Sequence edits to a minibinder against a bacterial DUF3421 domain-containing protein

The site on this bacterial DUF3421 domain-containing protein posed a mixed chemical problem: a short, greasy helix lay beside loops and strands bearing aromatic rings, glycines and exposed backbone. A 63-residue minibinder had to cover nonpolar surface while giving buried polar groups hydrogen-bond partners. All structures and binding verdicts here came from computation, and none was measured.

Target sequence: MWKLSTDICIAMDSPVAGYENNAPGTNKTIPLYIARAKFNGGIHPGKLVYGFGMHIPWGGAEHVCREFEVYVGPVKWVRVKGHEIPLGAVQAGREVDGKLLYVARANFPNGLFLGKAGTHLRKGGSISYQGKEWDVDDYEVLVAE

Starting binder sequence: MNIDDLEGLNWDKLPMVAFILFRDIVAPDADYDSEEMKEANKKFYGASKEELRKYIRELLRMQ

Here is the predicted structure of the unmutated complex.
């Protein structure tokens, strides 16, 4: 379920889905939330840090989105490789040409980061981190419970 | 939100609640990515649970 508002009731219902260790400016572990935003004619899932922004991977770069929807619902993950999309994968968005996008989550040395998955993506998954888009072929996909 | 709800909140919710209340009560006209909001968020994410609960109680009293 996707909600346009970040009022306190919706934010309280949003599940933590990832984290960033030793985040710049705080040196603390910061929780990451699932969100999606319109971008270049499509709808792209990505990572949200309340108060620092919502980010999506696209075109080799990490993009900040000012308007976004927050995922409010159960978080169940299925590990996949390559372009595999598990049964029950949450359809989180689409490219401008209609190709479906799903929520990806991948392990990095400094955290568990969120992004997008799709059968058309170079390695299957795409994560935004450190200003860049990172292709991943070993990641998790959000599934409906 | 009531004060009893604060006792059940942990690291994954306390900074987020502090940010939302701060934005809505103290800085309703501030730009989301202004330097004021960024500095506030660094403090929220850097604070202890006890500091955050105390601050959230103060914010709730301002309403």
């Amino acid at each position: 379920m996707w909600k346009l508002s970040t009022d306190i009731c919706i934010a309280m219902d949003s599940p933590v889905a990832g984290y960033e260790n030793n985040a710049p400016g705080t040196n603390k572990t910061i929780p990451l939330y699932i969100a999606r935003a319109k971008f270049n004619g499509g709808i792209h899932p990505g990572k949200l840090v309340y108060g620092f922004g919502m980010h999506i991977p696209w075109g080799g770069a990490e993009h900040v989105c000012r308007e976004f929807e927050v995922y409010v619902g159960p978080v169940k993950w299925v590990r996949v490789k390559g372009h595999e999309i598990p049964l029950g994968a949450v359809q989180a968005g689409r490219e401008v040409d209609g190709k479906l996008l799903y929520v990806a989550r991948a392990n990095f040395p400094n955290g568990l980061f969120l992004g997008k998955a799709g059968t058309h993506l170079r390695k299957g998954g795409s994560i935004s981190y450190q200003g860049k888009e990172w292709d991943v072929d070993d990641y998790e996909v959000l599934v409906a419970e | 939100m009531n004060i009893d709800d604060l006792e059940g909140l942990n690291w994954d919710k306390l900074p987020m609640v502090a940010f939302i209340l701060f934005r809505d009560i103290v800085a309703p006209d501030a730009d989301y990515d202004s330097e004021e909001m960024k500095e506030a968020n660094k403090k929220f994410y850097g604070a202890s649970k006890e500091e955050l609960r105390k601050y959230i109680r103060e914010l709730l009293r301002m309403q």

Each step edited the reference, meaning the best design so far, and was compared with it. Residues belong to the binder unless marked as the target's.

Step 1. L9G+I20M+K42S altered L9, a loop residue against target M12; I20, in helix 2 against target I8; and K42, which grazed target G25. Predicted affinity fell, so the starting design remained the reference. The variant could not be placed reliably, perhaps because two nonpolar contacts were disturbed together.

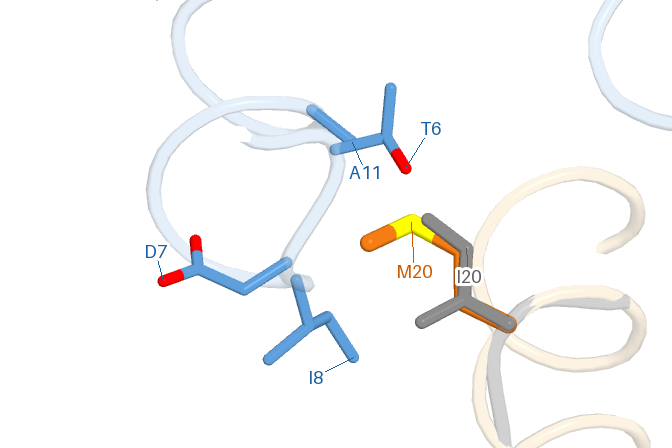
I20M overlaid on the reference pose near target I8 and A11, with the old side chain gray, the new one orange and target residues blue. Dashes in these pictures mark polar contacts in a single prediction; a bond that most other predictions lack is treated as absent in the text.

Step 2. W11Y+D12N+V17W fell within helix 2, where W11 brushed target T29 and P31, D12 touched target V16 and hydrogen-bonded through its backbone to target Y33, and V17 met target I8. The predicted effect was negative. No dependable pose emerged; tryptophan may have been too bulky for valine's place.

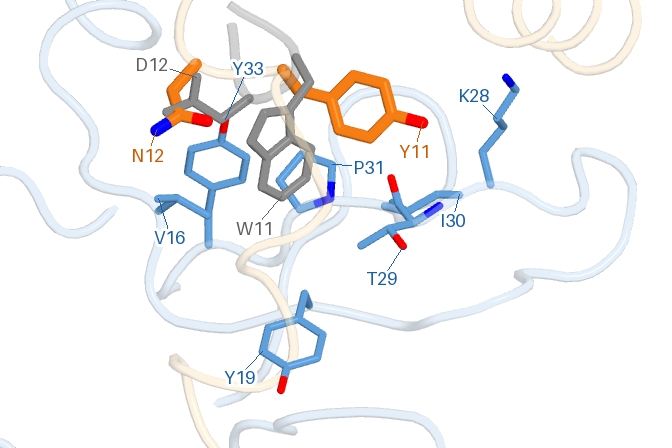
W11Y+D12N overlaid on the reference pose near target V16, P31 and Y33.

Step 3. In K13G+I20E+Y32F, K13 had hydrogen-bonded to the backbone of target M12 and S14, I20 had met target I8, and loop residue Y32 had covered target G51 and G53. The edits were expected to hurt, and the binder's position became uncertain. Glycine cannot replace lysine's side-chain bonds, and glutamate probably suited the greasy patch poorly.

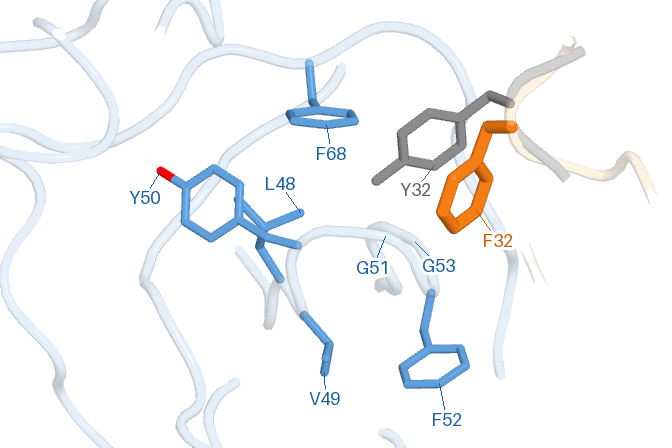
Y32F overlaid on the reference pose near target G51, F52 and G53.

Step 4. L9N+Y32G+Y45W replaced the residues on target M12 and the target glycines, along with Y45 of helix 3, which lay against target T26, I30 and F52 and bonded to the target Y50 backbone. This variant was inferior by the score and had no trustworthy pose. Losing the Y32 ring and Y45 hydroxyl were both plausible causes.

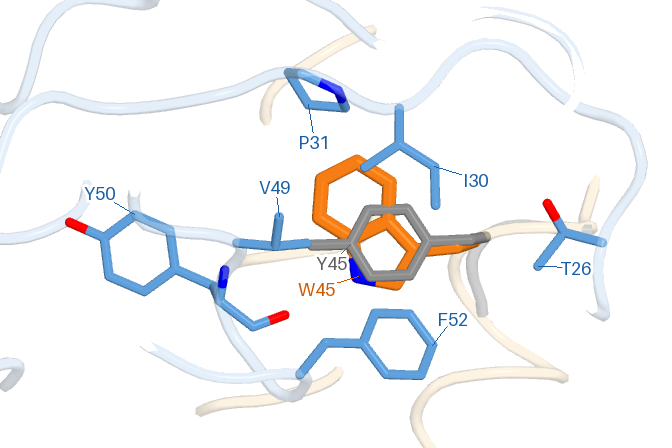
Y45W overlaid on the reference pose near target T26, I30 and F52.

Step 5. K13R+R23W+K42R changed the lysine bonded to target backbone, plus R23 and K42, which only skimmed target T6 and G25. The combination was predicted to diminish binding. Its placement was unresolved, and the old contacts singled out no cause.

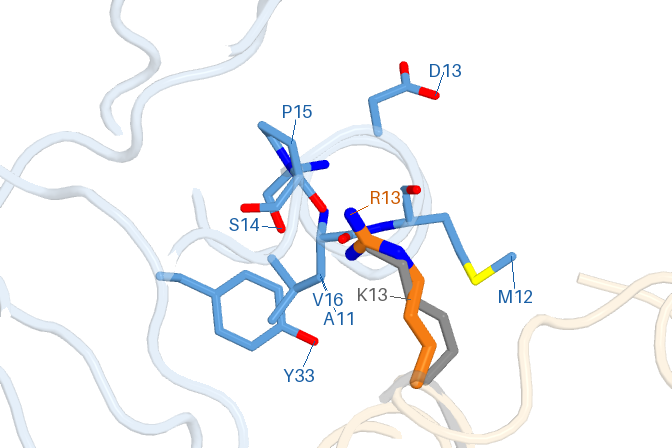
K13R overlaid on the reference pose near target A11, M12 and S14.

Step 6. M1E+D12G+D33F involved M1, on target M12; D12, on target V16 and Y33; and D33, a loop residue without a steady partner. Predicted affinity fell, with no credible pose. Charge beside a methionine, or a flexible glycine in helix 2, may have been responsible.

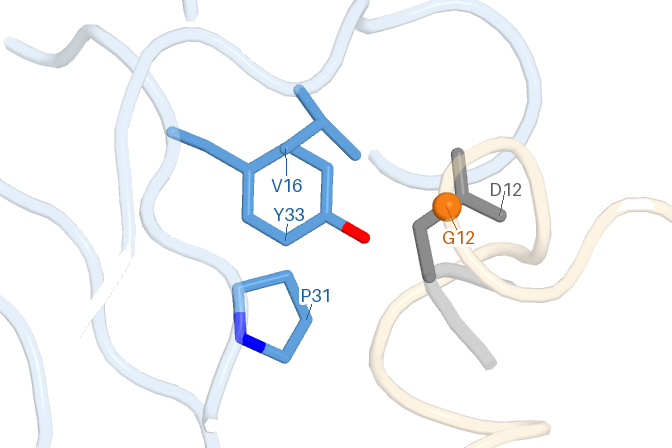
D12G with target V16, P31 and Y33.

Step 7. D33N+N41P+Y45H changed the unengaged D33, the Y45 ring, and N41, which rested on target G51 and F52 and bonded to the target G51 backbone. The set was expected to hurt. The complex was poorly defined, possibly because proline disrupted helix 3 and removed that bond.

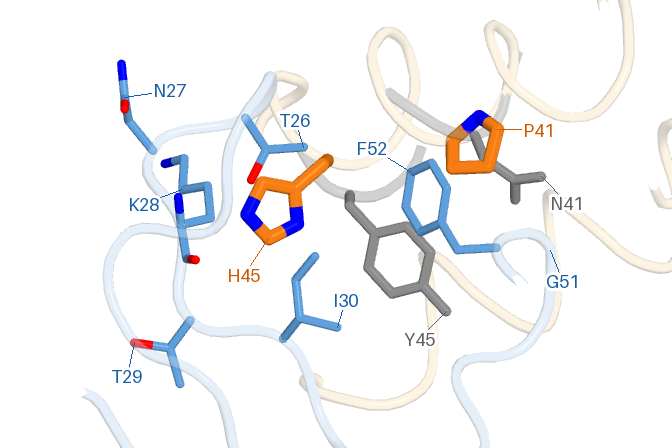
Y45H+N41P overlaid on the reference pose near target I30, G51 and F52.

Step 8. M1F+A30V exchanged the terminal methionine on target M12 and a loop alanine with no stable contact. Predicted affinity rose, and this variant became the reference. F1 lay against target I8, the V30 backbone bonded to target R66, and I20 also reached target D7. Fuller burial of target I8 may have contributed, although neither edit was tested alone.

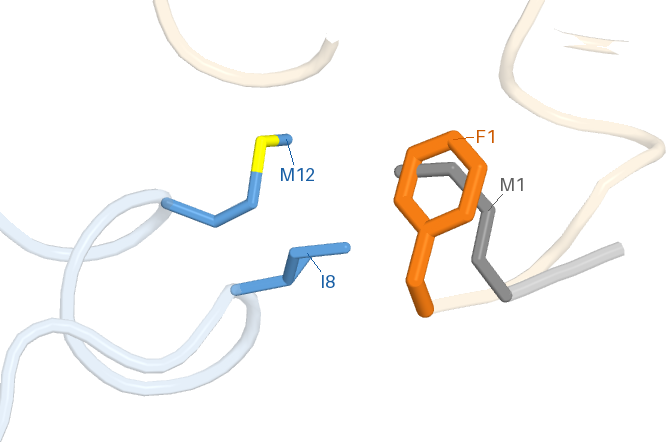
M1F with target I8 and M12.

Step 9. F1W+L21G+V30Y replaced F1 and L21, both on target I8, and V30, whose backbone bonded to target R66. The predicted effect was strongly negative, and the edits were discarded. No reliable pose remained; a larger ring and a missing leucine probably upset the fit around target I8.

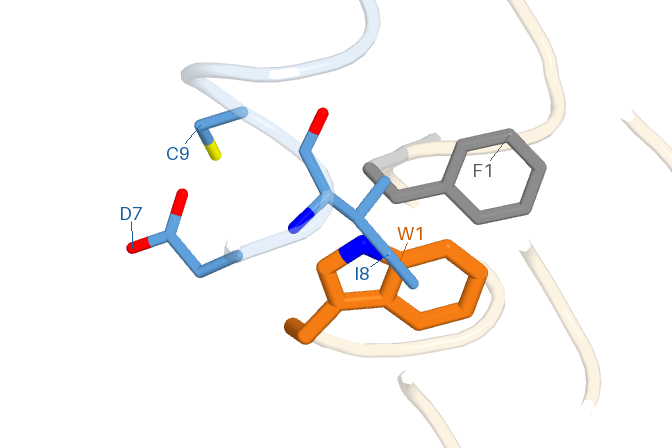
F1W overlaid on the reference pose near target D7, I8 and C9.

Step 10. D12L+F19L+L21I altered three helix 2 residues: D12, backbone-bonded to target Y33; F19, on target Y50 and G51; and L21, on target I8. The variant was inferior by the score and could not be positioned with confidence. All the replacements were nonpolar, suggesting that greasiness alone was insufficient.

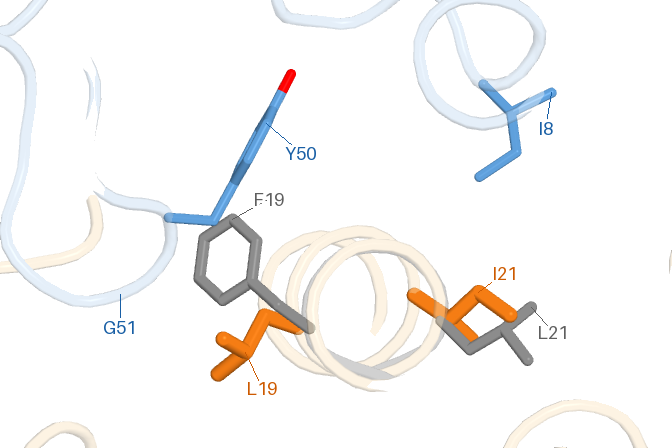
F19L+L21I with target I8, Y50 and G51.

Step 11. W11Y+R23Q+Y32F addressed W11, by then against target K28; R23, hydrogen-bonded to target T6; and Y32, across target G51 to G53. Predicted affinity fell sharply, leaving the pose in doubt. Each edit shortened a contacting side chain, and the losses may have accumulated.

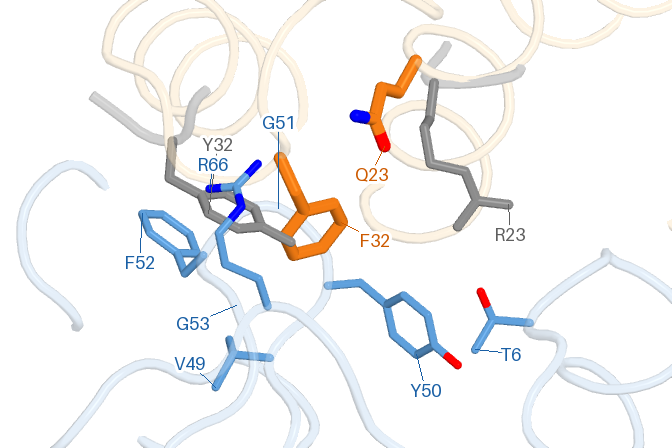
Y32F+R23Q overlaid on the reference pose near target T6, G51 and R66.

Step 12. F19L+L21Y removed the ring on target Y50 and G51 and put a ring where leucine had met target I8. The pair was predicted to diminish binding greatly. Without a firm pose, lost aromatic packing and crowding at target I8 both remained possible explanations.

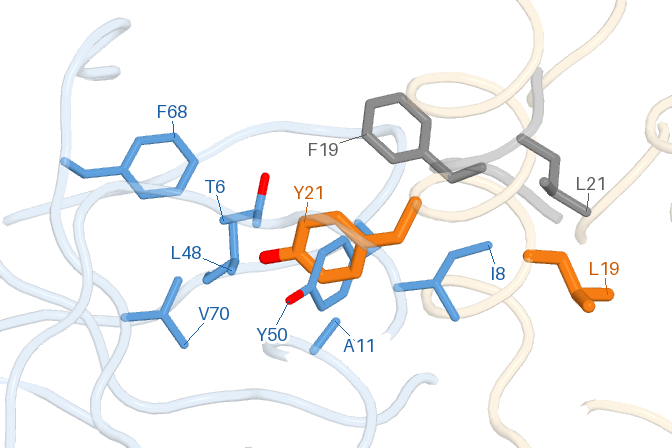
L21Y+F19L overlaid on the reference pose near target I8, A11 and Y50.

Step 13. P15I+D31G+N41R changed P15 in helix 2 and D31 in a loop, neither steadily engaged, and N41, on target G51 and F52. The predicted effect was strongly positive, giving a new reference. R41 kept asparagine's contacts, including the backbone bond; G31 grazed target R66, and I15 stayed unengaged. D5 gained target M12 and D12 gained target P31, while K13 and M16 left target M12, with K13 bonding to the target A11 backbone instead. Removing proline may have steadied helix 2, but no edit was isolated.

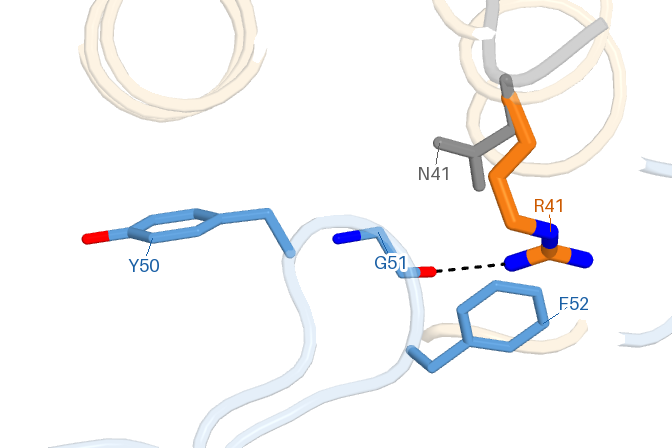
N41R with target Y50, G51 and F52.

Step 14. I20L+R23F+Y32F altered I20, on target I8, I10 and Y50; R23, bonded to the backbone of target R66 despite their like charges; and Y32, on target G51 to G53 and V64. Predicted affinity fell. F32 preserved the packing, but L20 missed target I10 and F23 had no steady partner. K13 returned to target M12 and Y45 gained target F52, while the D5 contact with target M12 and the bonds to target Y33 and A11 disappeared. Isoleucine's shape may have fitted better.

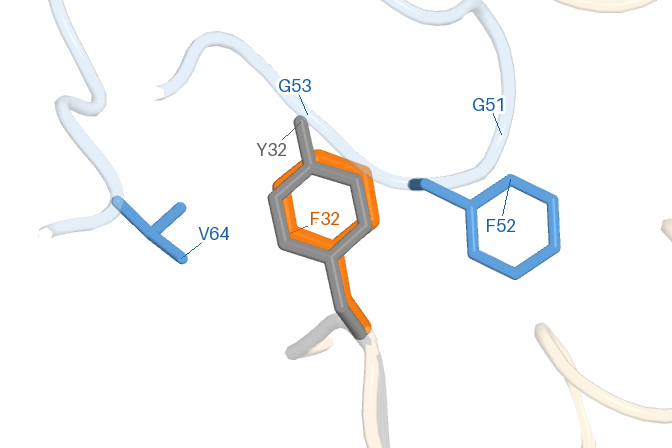
Y32F with target G51, F52, G53 and V64.

Step 15. K13E+V17W+F19L replaced K13, bonded to the backbone of target A11 and S14; V17, on target I8; and F19, on target Y50 and G51. These edits were expected to hurt severely, and no convincing pose was found. Glutamate cannot donate hydrogen bonds to backbone carbonyls, which probably compounded the altered packing.

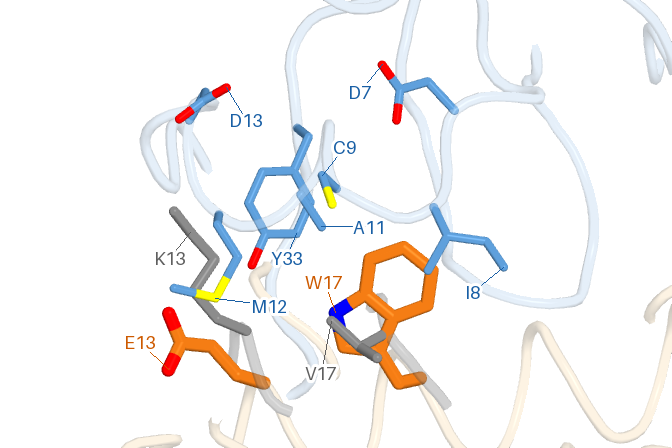
K13E+V17W with target I8, A11 and Y33.

Step 16. D4Y+F22W+K54E changed residues in helices 1, 2 and 4, none in steady contact with the target. The set was predicted to boost binding and was carried forward. The new residues were also unengaged, and R23 lost its bond to target R66, so the contacts did not explain the gain.

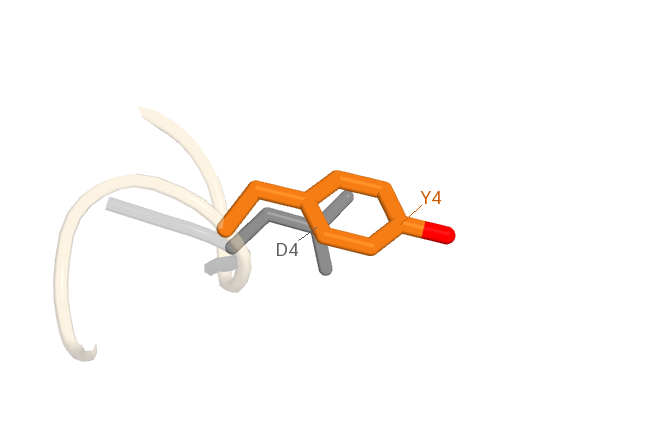
D4Y, with no target residue close enough to be drawn.

Step 17. D12E+Y32F lengthened the acid at target V16, P31 and Y33 and removed the hydroxyl from the ring on target G51 to G53 and V64. By the score, the variant was inferior. Both residues kept their contacts, and only the packing of K13 on target Y33 was lost, leaving the cause unclear.

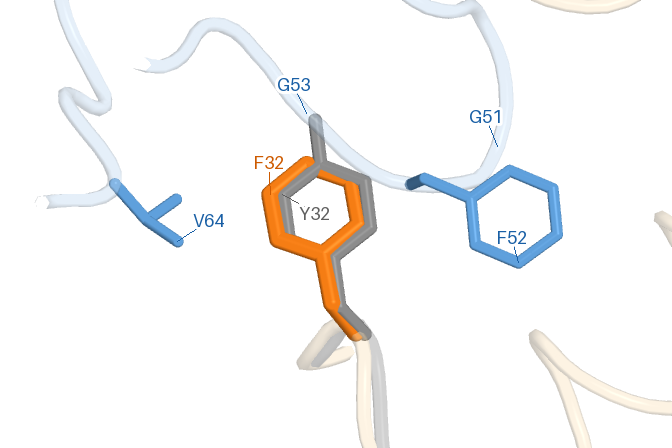
Y32F with target G51, F52, G53 and V64.

Step 18. L9I+R23W+R41K involved L9, lightly touching target A11 and M12; R23, near the like charge of target R66; and R41, bonded to the target G51 backbone. Predicted affinity fell steeply and the pose became unreliable. Lysine may have reproduced arginine's bonding poorly, though the other edits could equally have contributed.

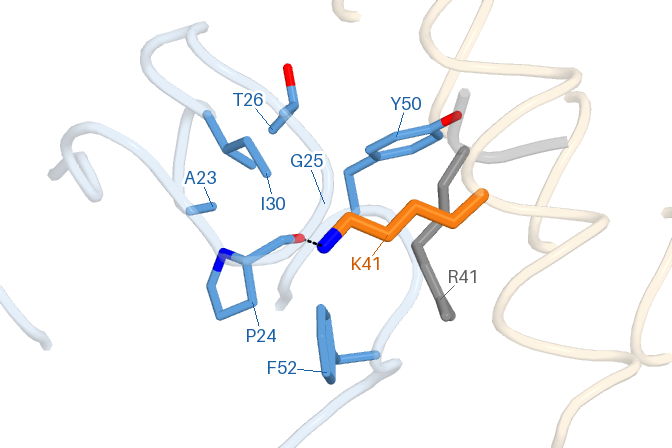
R41K with target I30, Y50 and F52.

The best design came from step 16 and was far superior to the start by the score, with a confidently modelled interface. It carried M1F+D4Y+P15I+F22W+A30V+D31G+N41R+K54E.

Final binder sequence: FNIYDLEGLNWDKLIMVAFILWRDIVAPDVGYDSEEMKEARKKFYGASKEELREYIRELLRMQ

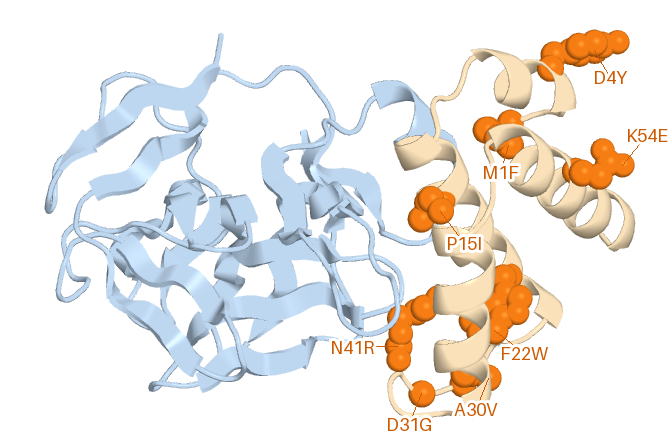
The final complex, with the target pale blue, the binder pale orange and side chains that differ from the start as orange spheres.

The predictions favored a close nonpolar fit around target I8, supplied by F1, V17, I20 and L21, with M16 covering target I10, A11, Y33 and Y50. They favored aromatic rings on the region around target Y50 to G53: F19, Y32 and Y45, the last also reaching target T26 and I30. Side-chain donors K13, R41 and Y45 satisfied target backbone at A11 and S14, G51, and Y50, respectively, while the D12 backbone bonded to target Y33.

Because edits always came in groups, the cautions are inferences. The predictions disfavored sets that placed glycine or acid at contact positions, tryptophan at 1 or 17, leucine at 19, phenylalanine at 32, or proline in helix 3. Every set replacing R23 also scored lower, despite its like-charged target neighbor. The favored sets left the contacting residues of helix 2 intact and mostly changed the positions around them.